Mutating a minibinder against a bacterial helicase-like protein

The target is a bacterial DNA2/NAM7 helicase-like C-terminal domain-containing protein.

Target sequence: MVSAKLPKSSAIRDVLGPSTWSHVEGSGEDKWCQEEGDEVLRMLRKLKQMSVSPDLYVITPFVIVADRLRQTIRESDVLRGWVSEDEWHWINKRIGTVHTAQGREAEAVILVLGAPHQTQTGARGWAGARPNLLNVAVTRAKEAIYVIGNRQLWREAGFFRELDRRLP

Starting binder sequence: MTKKERAAEIFVEEMKKAPEEYKGDNEAFAEWAEKRNPGNDYDLIYEVVSQYAYALENGSDDFDDDPVLKKAIKELR

Computed backbone of the complex, before any changes:
Amino acid sequence: MVSAKLPKSSAIRDVLGPSTWSHVEGSGEDKWCQEEGDEVLRMLRKLKQMSVSPDLYVITPFVIVADRLRQTIRESDVLRGWVSEDEWHWINKRIGTVHTAQGREAEAVILVLGAPHQTQTGARGWAGARPNLLNVAVTRAKEAIYVIGNRQLWREAGFFRELDRRLP
Amino acid sequence: MTKKERAAEIFVEEMKKAPEEYKGDNEAFAEWAEKRNPGNDYDLIYEVVSQYAYALENGSDDFDDDPVLKKAIKELR
């Protein structure tokens, strides 16, 4: 009779909304921003609460930020009971720099900017001068990209100016 | 010593030795340097060499907030 009415497959975009750049102010060691890490965890916990599979990459321009993201997510235990594969494997596969997502696709990408301090203009300029960084981040997300970082500081950095004009 | 400090030391030492063909290609340099220094992260070596190249193109003062990179720039002068 109505055998084709399967439950809607949960989608990250349905839960987290359309692509956006969330402005986050904060601080941390080096390029790390604790408040950005907190926002990533909030997003992952929301997906877990809604039983949505985390078919996403969490990527960043900076190796140091990628290391801290892996540590933050590992220590939070958010993946426990949620991902079908080994949690360690998921973390290593899905969290890293933009090179981690190169040649691969996911439903969504979370781009964690880092470099939250006004004095880190050089680091942001370097990241924004790399056309491949933003191209990879945007093209690997099939449904949505979620940019997390200091929008006021990063909107001045090269190609991030264009990203700021395109995202709500 | 931080990971970035270690990568910067590798960058400086390998740049002094690198054949000319590697000095203008950040990816080739990082691969070459990683192979000569096992146990170190390609991505971080690449980050350092590419930031060095960016600083030279745009003025080293752009990285005044990065003492590790500034030290590497001074050592290669």

All structures and binding changes here are computed, not measured.

Trial 1. After Leu44Tyr, the binder is predicted to show a large gain in affinity over the starting design. Leu44, in helix 3, rests against target Val63. Tyrosine keeps that contact and also reaches target Asp67, packing against it and forming a hydrogen bond. A ring tipped with a hydroxyl seems to suit this partly nonpolar, partly charged patch. The variant becomes the template for further mutation.

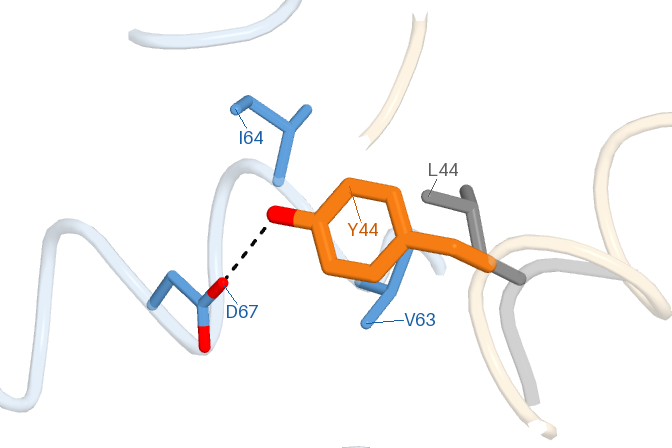
Leu44Tyr, with the old side chain in gray, the new one in orange, and target Val63, Ile64 and Asp67 in blue. Each close-up shows one of several predicted models, with close polar atoms joined by dashes; the text follows the consensus of the predictions, so the two can differ.

Trial 2. The modelled grip of the Tyr54Ser variant on the target loosens. Tyr54, in helix 3, lies across target Gly125, Trp126 and Ala129, whereas serine only grazes Trp126 and is probably too small to cover this surface. Tyr54 stays.

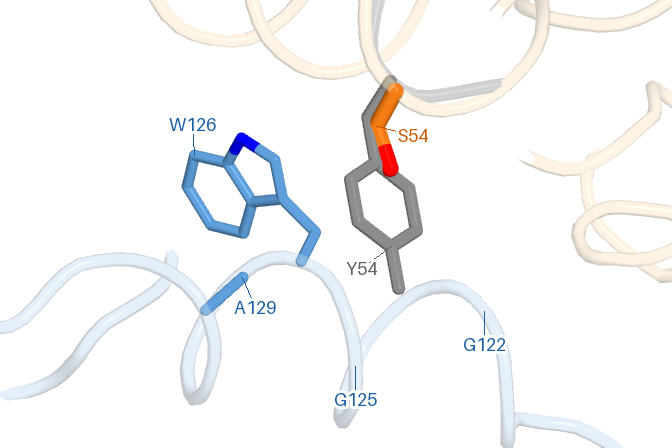
Tyr54Ser with target Gly122, Gly125, Trp126 and Ala129.

Trial 3. If Tyr46Lys is tested, it is expected to come out behind the template. This helix 3 tyrosine just brushes target Arg130, and lysine finds no lasting partner. The binder shifts, its Asp64 meeting target Gln120 while its Lys3 and Lys4 lose salt bridges to target Asp67 and Asp30. Repulsion from Arg130 may contribute. The mutation is dropped.

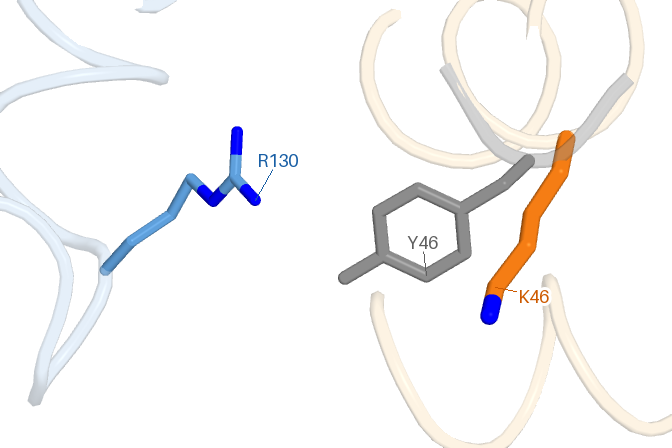
Tyr46Lys with target Arg130.

Trial 4. Swapped into the template, Asp66Asn severely impairs predicted binding. Asp66, in a binder loop, forms a salt bridge with target Lys31, despite lying near target Asp30. Neutral asparagine holds no stable contact, and the binder's Glu47 and Phe63 lose packing against target Phe62 and Gly122, respectively. The charge pair appears to anchor the loop, and Asp66 is kept.

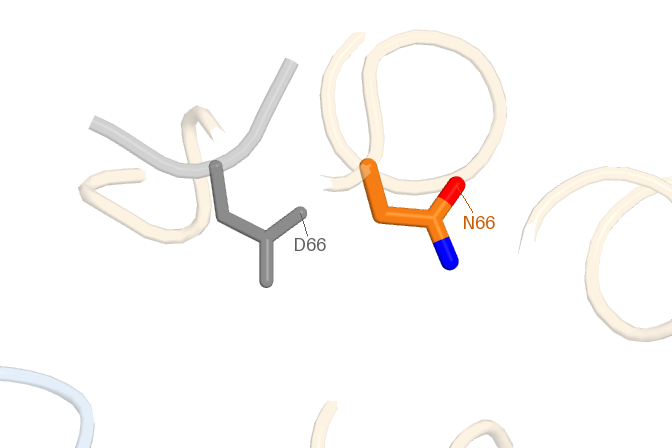
Asp66Asn, with the old binder laid onto the new pose and no target residue near enough to draw.

Trial 5. Under Ser50Tyr, computed binding is far worse. Ser50, in helix 3, sits against target Trp126 and hydrogen bonds to it. Tyrosine loses the bond and hardly meets Trp126, which suggests that its ring cannot fit where serine does. The template is unchanged.

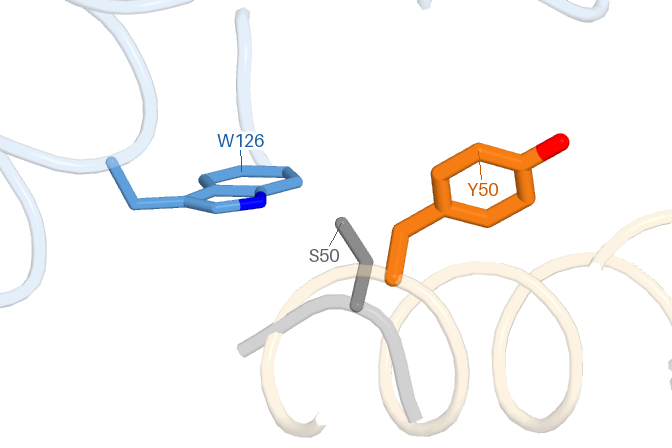
Ser50Tyr with target Trp126.

Trial 6. With Tyr42Phe, affinity is expected to stay about where it is. Neither ring at this helix 3 position makes sustained contact with the target, so the hydroxyl probably matters little to the interface. Tyr42 remains.

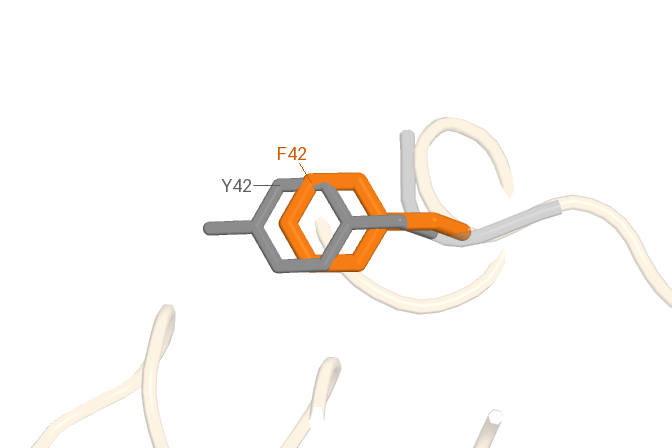
Tyr42Phe, with no target residue near enough to draw.

Trial 7. After Asp66His, the binder shows a large predicted loss in affinity relative to the template. Histidine gives up the salt bridge to target Lys31 and only skims target Asp30, while the binder's Asp65 comes away from target Thr119 and Gln120. As with asparagine, the missing negative charge is the likely cause. Asp66 stays.

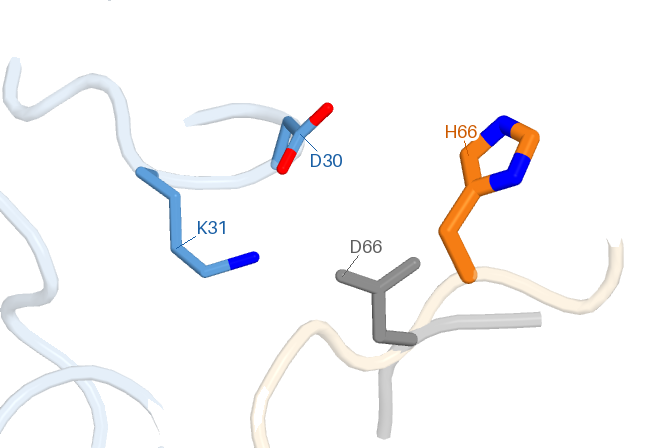
Asp66His with target Asp30 and Lys31.

Trial 8. With Val48Ile and Asp62Asn together, the predicted grip on the target tightens. Position 48, in helix 3, has no regular target contact before or after. In the loop, Asn62 keeps the aspartate's backbone hydrogen bond to target Gly122 but no longer packs there. Elsewhere, binder Tyr44 gains contact with target Ile64. Neither mutation can be credited alone, and both enter the template.

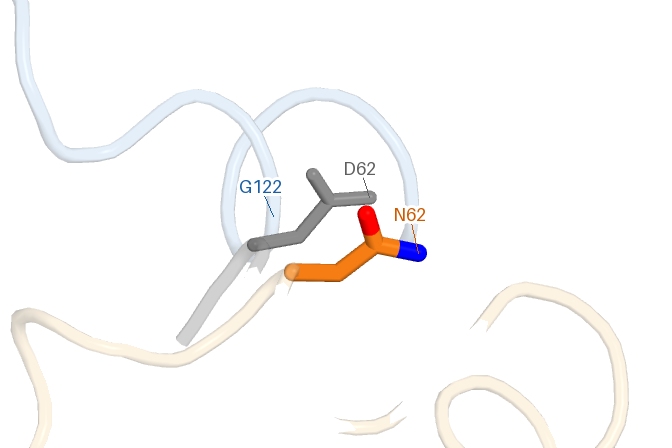
Asp62Asn with target Gly122.

Trial 9. If Asn62Ile is tested, the prediction is that it comes out ahead of the template. This loop position loses its backbone hydrogen bond to target Gly122, which isoleucine scarcely reaches, so the contacts do not explain the gain. Ile62 is carried forward.

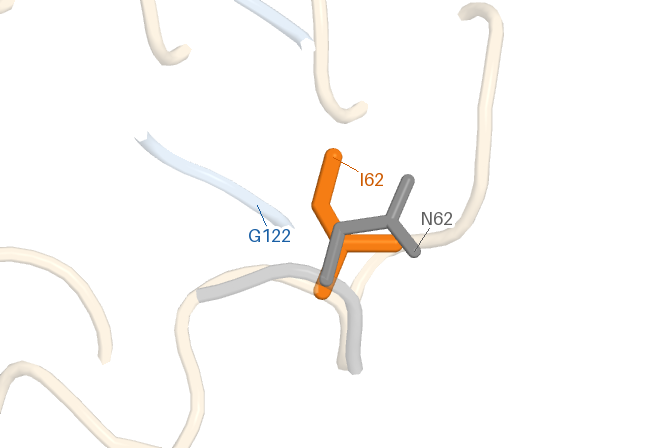
Asn62Ile with target Gly122.

Trial 10. Introduced into the template, Lys3Arg does not appreciably alter modelled binding. Either side chain forms a salt bridge from helix 1 to target Asp67, which may explain the tie, although arginine sits near the like-charged target Arg70. The binder also loses some contacts, including the hydrogen bond from its Tyr44 to Asp67. Lys3 remains.

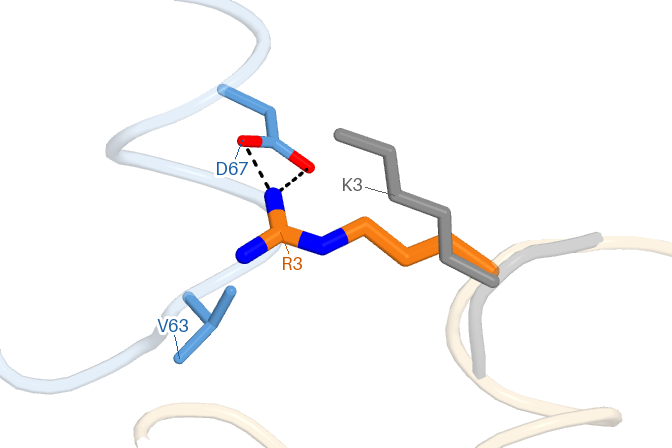
Lys3Arg with target Val63 and Asp67.

Trial 11. Under Ser50Thr and Tyr54Lys, both in helix 3, predicted binding is far worse. Threonine preserves serine's hydrogen bond and packing with target Trp126. Lysine also meets Trp126, but loses tyrosine's packing against target Gly125 and Ala129 and its hydrogen bond to the Gly125 backbone. That points toward position 54, though the two effects are not separated. Neither mutation is kept.

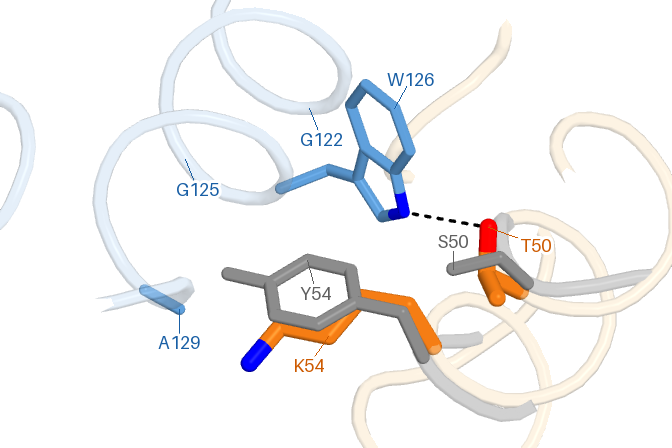
Ser50Thr and Tyr54Lys with target Gly122, Gly125, Trp126 and Ala129.

Trial 12. With Asp43Tyr and Asp65Thr, affinity is predicted to decrease. In helix 3, Tyr43 retains contact with target Val63 and adds target His99, while binder Tyr46 gains a hydrogen bond to target Arg130. In the loop, Thr65 holds target Thr119 but lets go of Gln120. Either mutation could be responsible, and both are discarded.

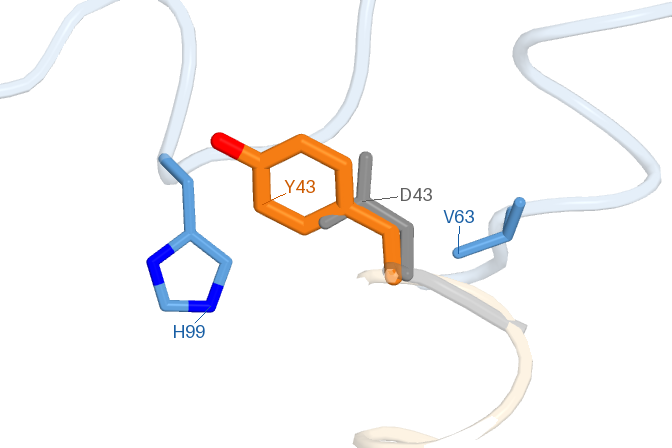
Asp43Tyr with target Val63 and His99.

Trial 13. After Glu27Leu, the binder shows rough parity with the template in computed affinity. Glu27, in helix 2, makes only glancing contact with target His99 and leucine has no persistent contact, so little seems to be at stake. Glu27 stays.

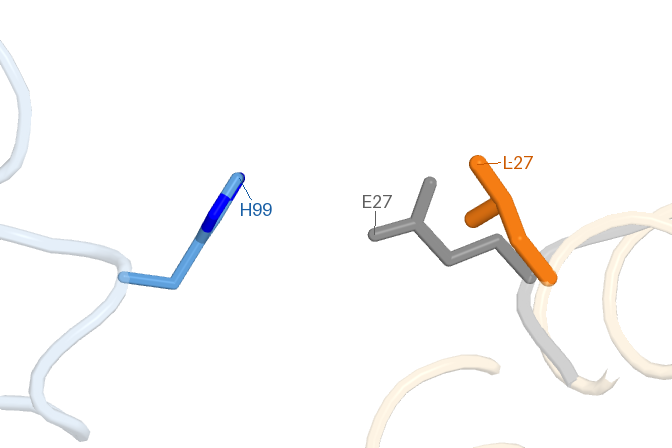
Glu27Leu with target His99.

Trial 14. The modelled grip of the Asp43Glu variant neither tightens nor loosens noticeably. The longer acid still packs from helix 3 against target Val63, and now also touches target His99 and hydrogen bonds to target Thr97. These extra contacts bring no evident benefit, and the template keeps Asp43.

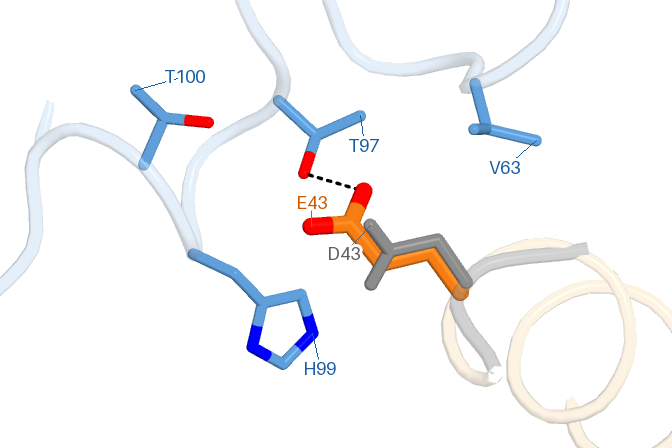
Asp43Glu with target Val63, Thr97, His99 and Thr100.

Trial 15. If Glu47Lys and Gln51Arg are tested together, they are expected to fall far behind the template. In helix 3, Glu47 nestles against target Phe62, Val63 and Trp126 and hydrogen bonds to the Val63 backbone, while Gln51 leans on Trp126. The variant cannot be placed reliably on the target, so its contacts are unknown. Lysine cannot accept a hydrogen bond as glutamate does, which may contribute. Both mutations are dropped.

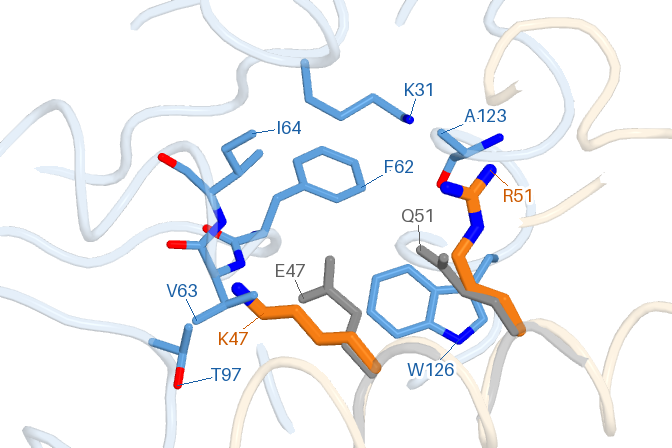
Glu47Lys and Gln51Arg, laid onto the earlier design's pose, with target residues including Lys31, Phe62, Val63 and Trp126.

Trial 16. Swapped into the template, Tyr54Trp and Phe63Leu impair predicted binding. In helix 3, tryptophan covers the same target residues as tyrosine, plus Gly122, but lacks the hydrogen bond to the target's Gly125 backbone. In the loop, leucine touches Gly122 as phenylalanine does, and binder Ile62 gains a backbone hydrogen bond to it. The lost hydroxyl or the smaller loop residue could each be costly. The template stands.

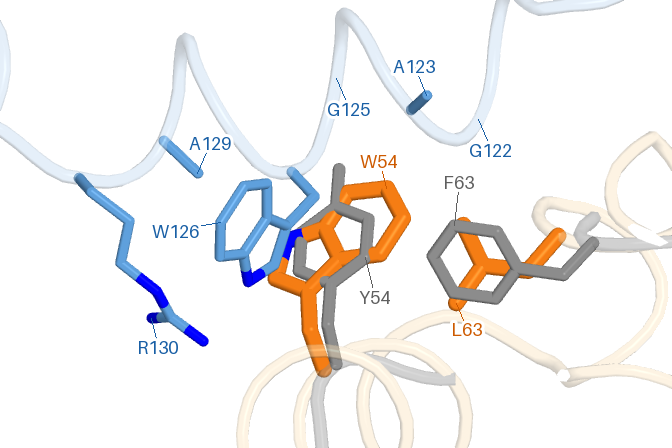
Tyr54Trp and Phe63Leu with target residues including Gly122, Gly125, Trp126 and Ala129.

Trial 17. Under Gln51Asp, computed binding is worse. Glutamine packs from helix 3 against target Trp126, whereas aspartate hardly reaches it. A shorter, charged side chain is plausibly a poorer partner for the ring. Gln51 stays.

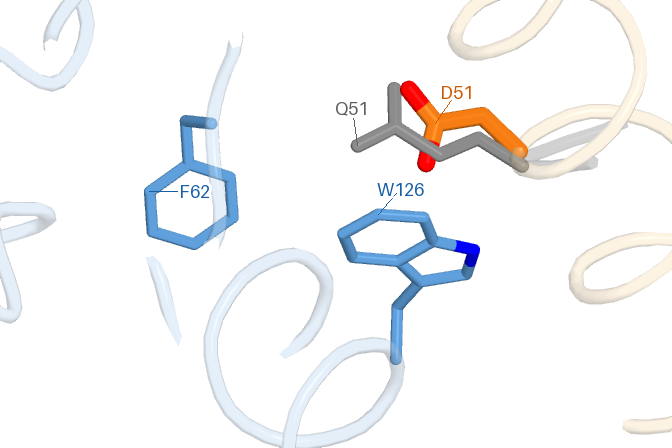
Gln51Asp with target Phe62 and Trp126.

Trial 18. With Gln51Arg alone, affinity is expected to decrease sharply. Arginine keeps the packing against target Trp126 and adds target Ala123, but brings positive charge close to target Lys31. Binder Phe63 also cedes its contact with target Gly122 to binder Ile62. Repulsion and crowding probably outweigh the added packing, and may also contribute in trial 15. The mutation is not kept.

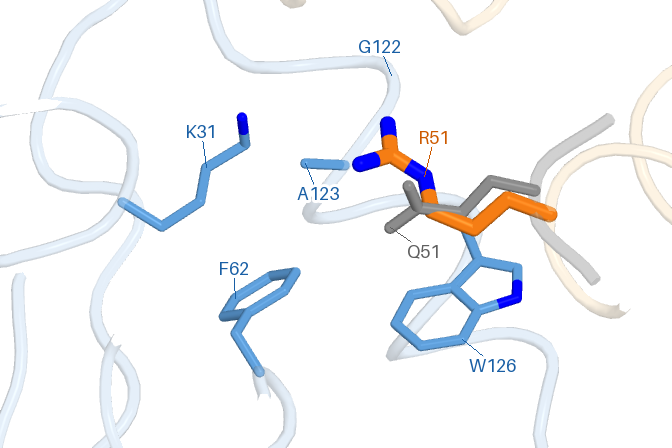
Gln51Arg with target Lys31, Phe62, Gly122, Ala123 and Trp126.

The best design carries Leu44Tyr, Val48Ile and Asp62Ile, the last reached by way of asparagine. Its interface is modelled with confidence, and it is predicted to bind far better than the starting design.

Final binder sequence: MTKKERAAEIFVEEMKKAPEEYKGDNEAFAEWAEKRNPGNDYDYIYEIVSQYAYALENGSDIFDDDPVLKKAIKELR

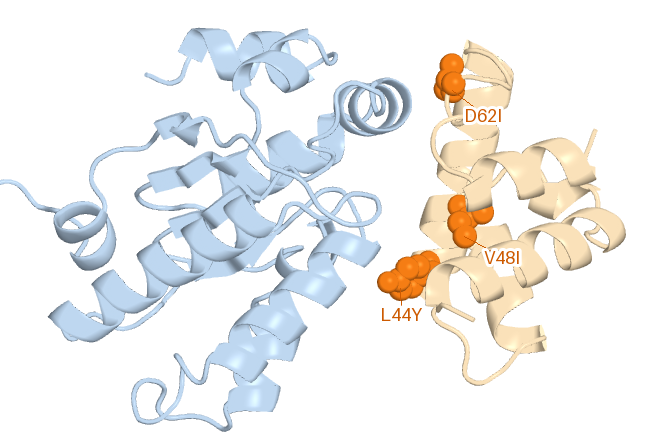
The final complex, with the target in pale blue, the binder in pale orange and side chains that differ from the start as orange spheres.

The predictions favor an interface carried by the binder's helix 3. Tyrosine at 44 spans target Val63, Ile64 and Asp67, and glutamate at 47 meets the Val63 backbone. Around target Trp126, they favor a small hydrogen-bonding residue at binder position 50, neutral glutamine at 51, and tyrosine at 54, which offers both a broad ring and a hydrogen bond to target Gly125. Outside this helix, the binder does best with an acid at 66 facing target Lys31 and, for unclear reasons, isoleucine at 62. Lysine or arginine at 3 serves to pair with target Asp67.

The predictions argue against a bulky ring at binder position 50, either charge at 51, a small residue at 54, lysine at 46 and removal of the charge at 66. The substitutions tried alone at 27, 42 and 43 make little difference, even when they add contacts.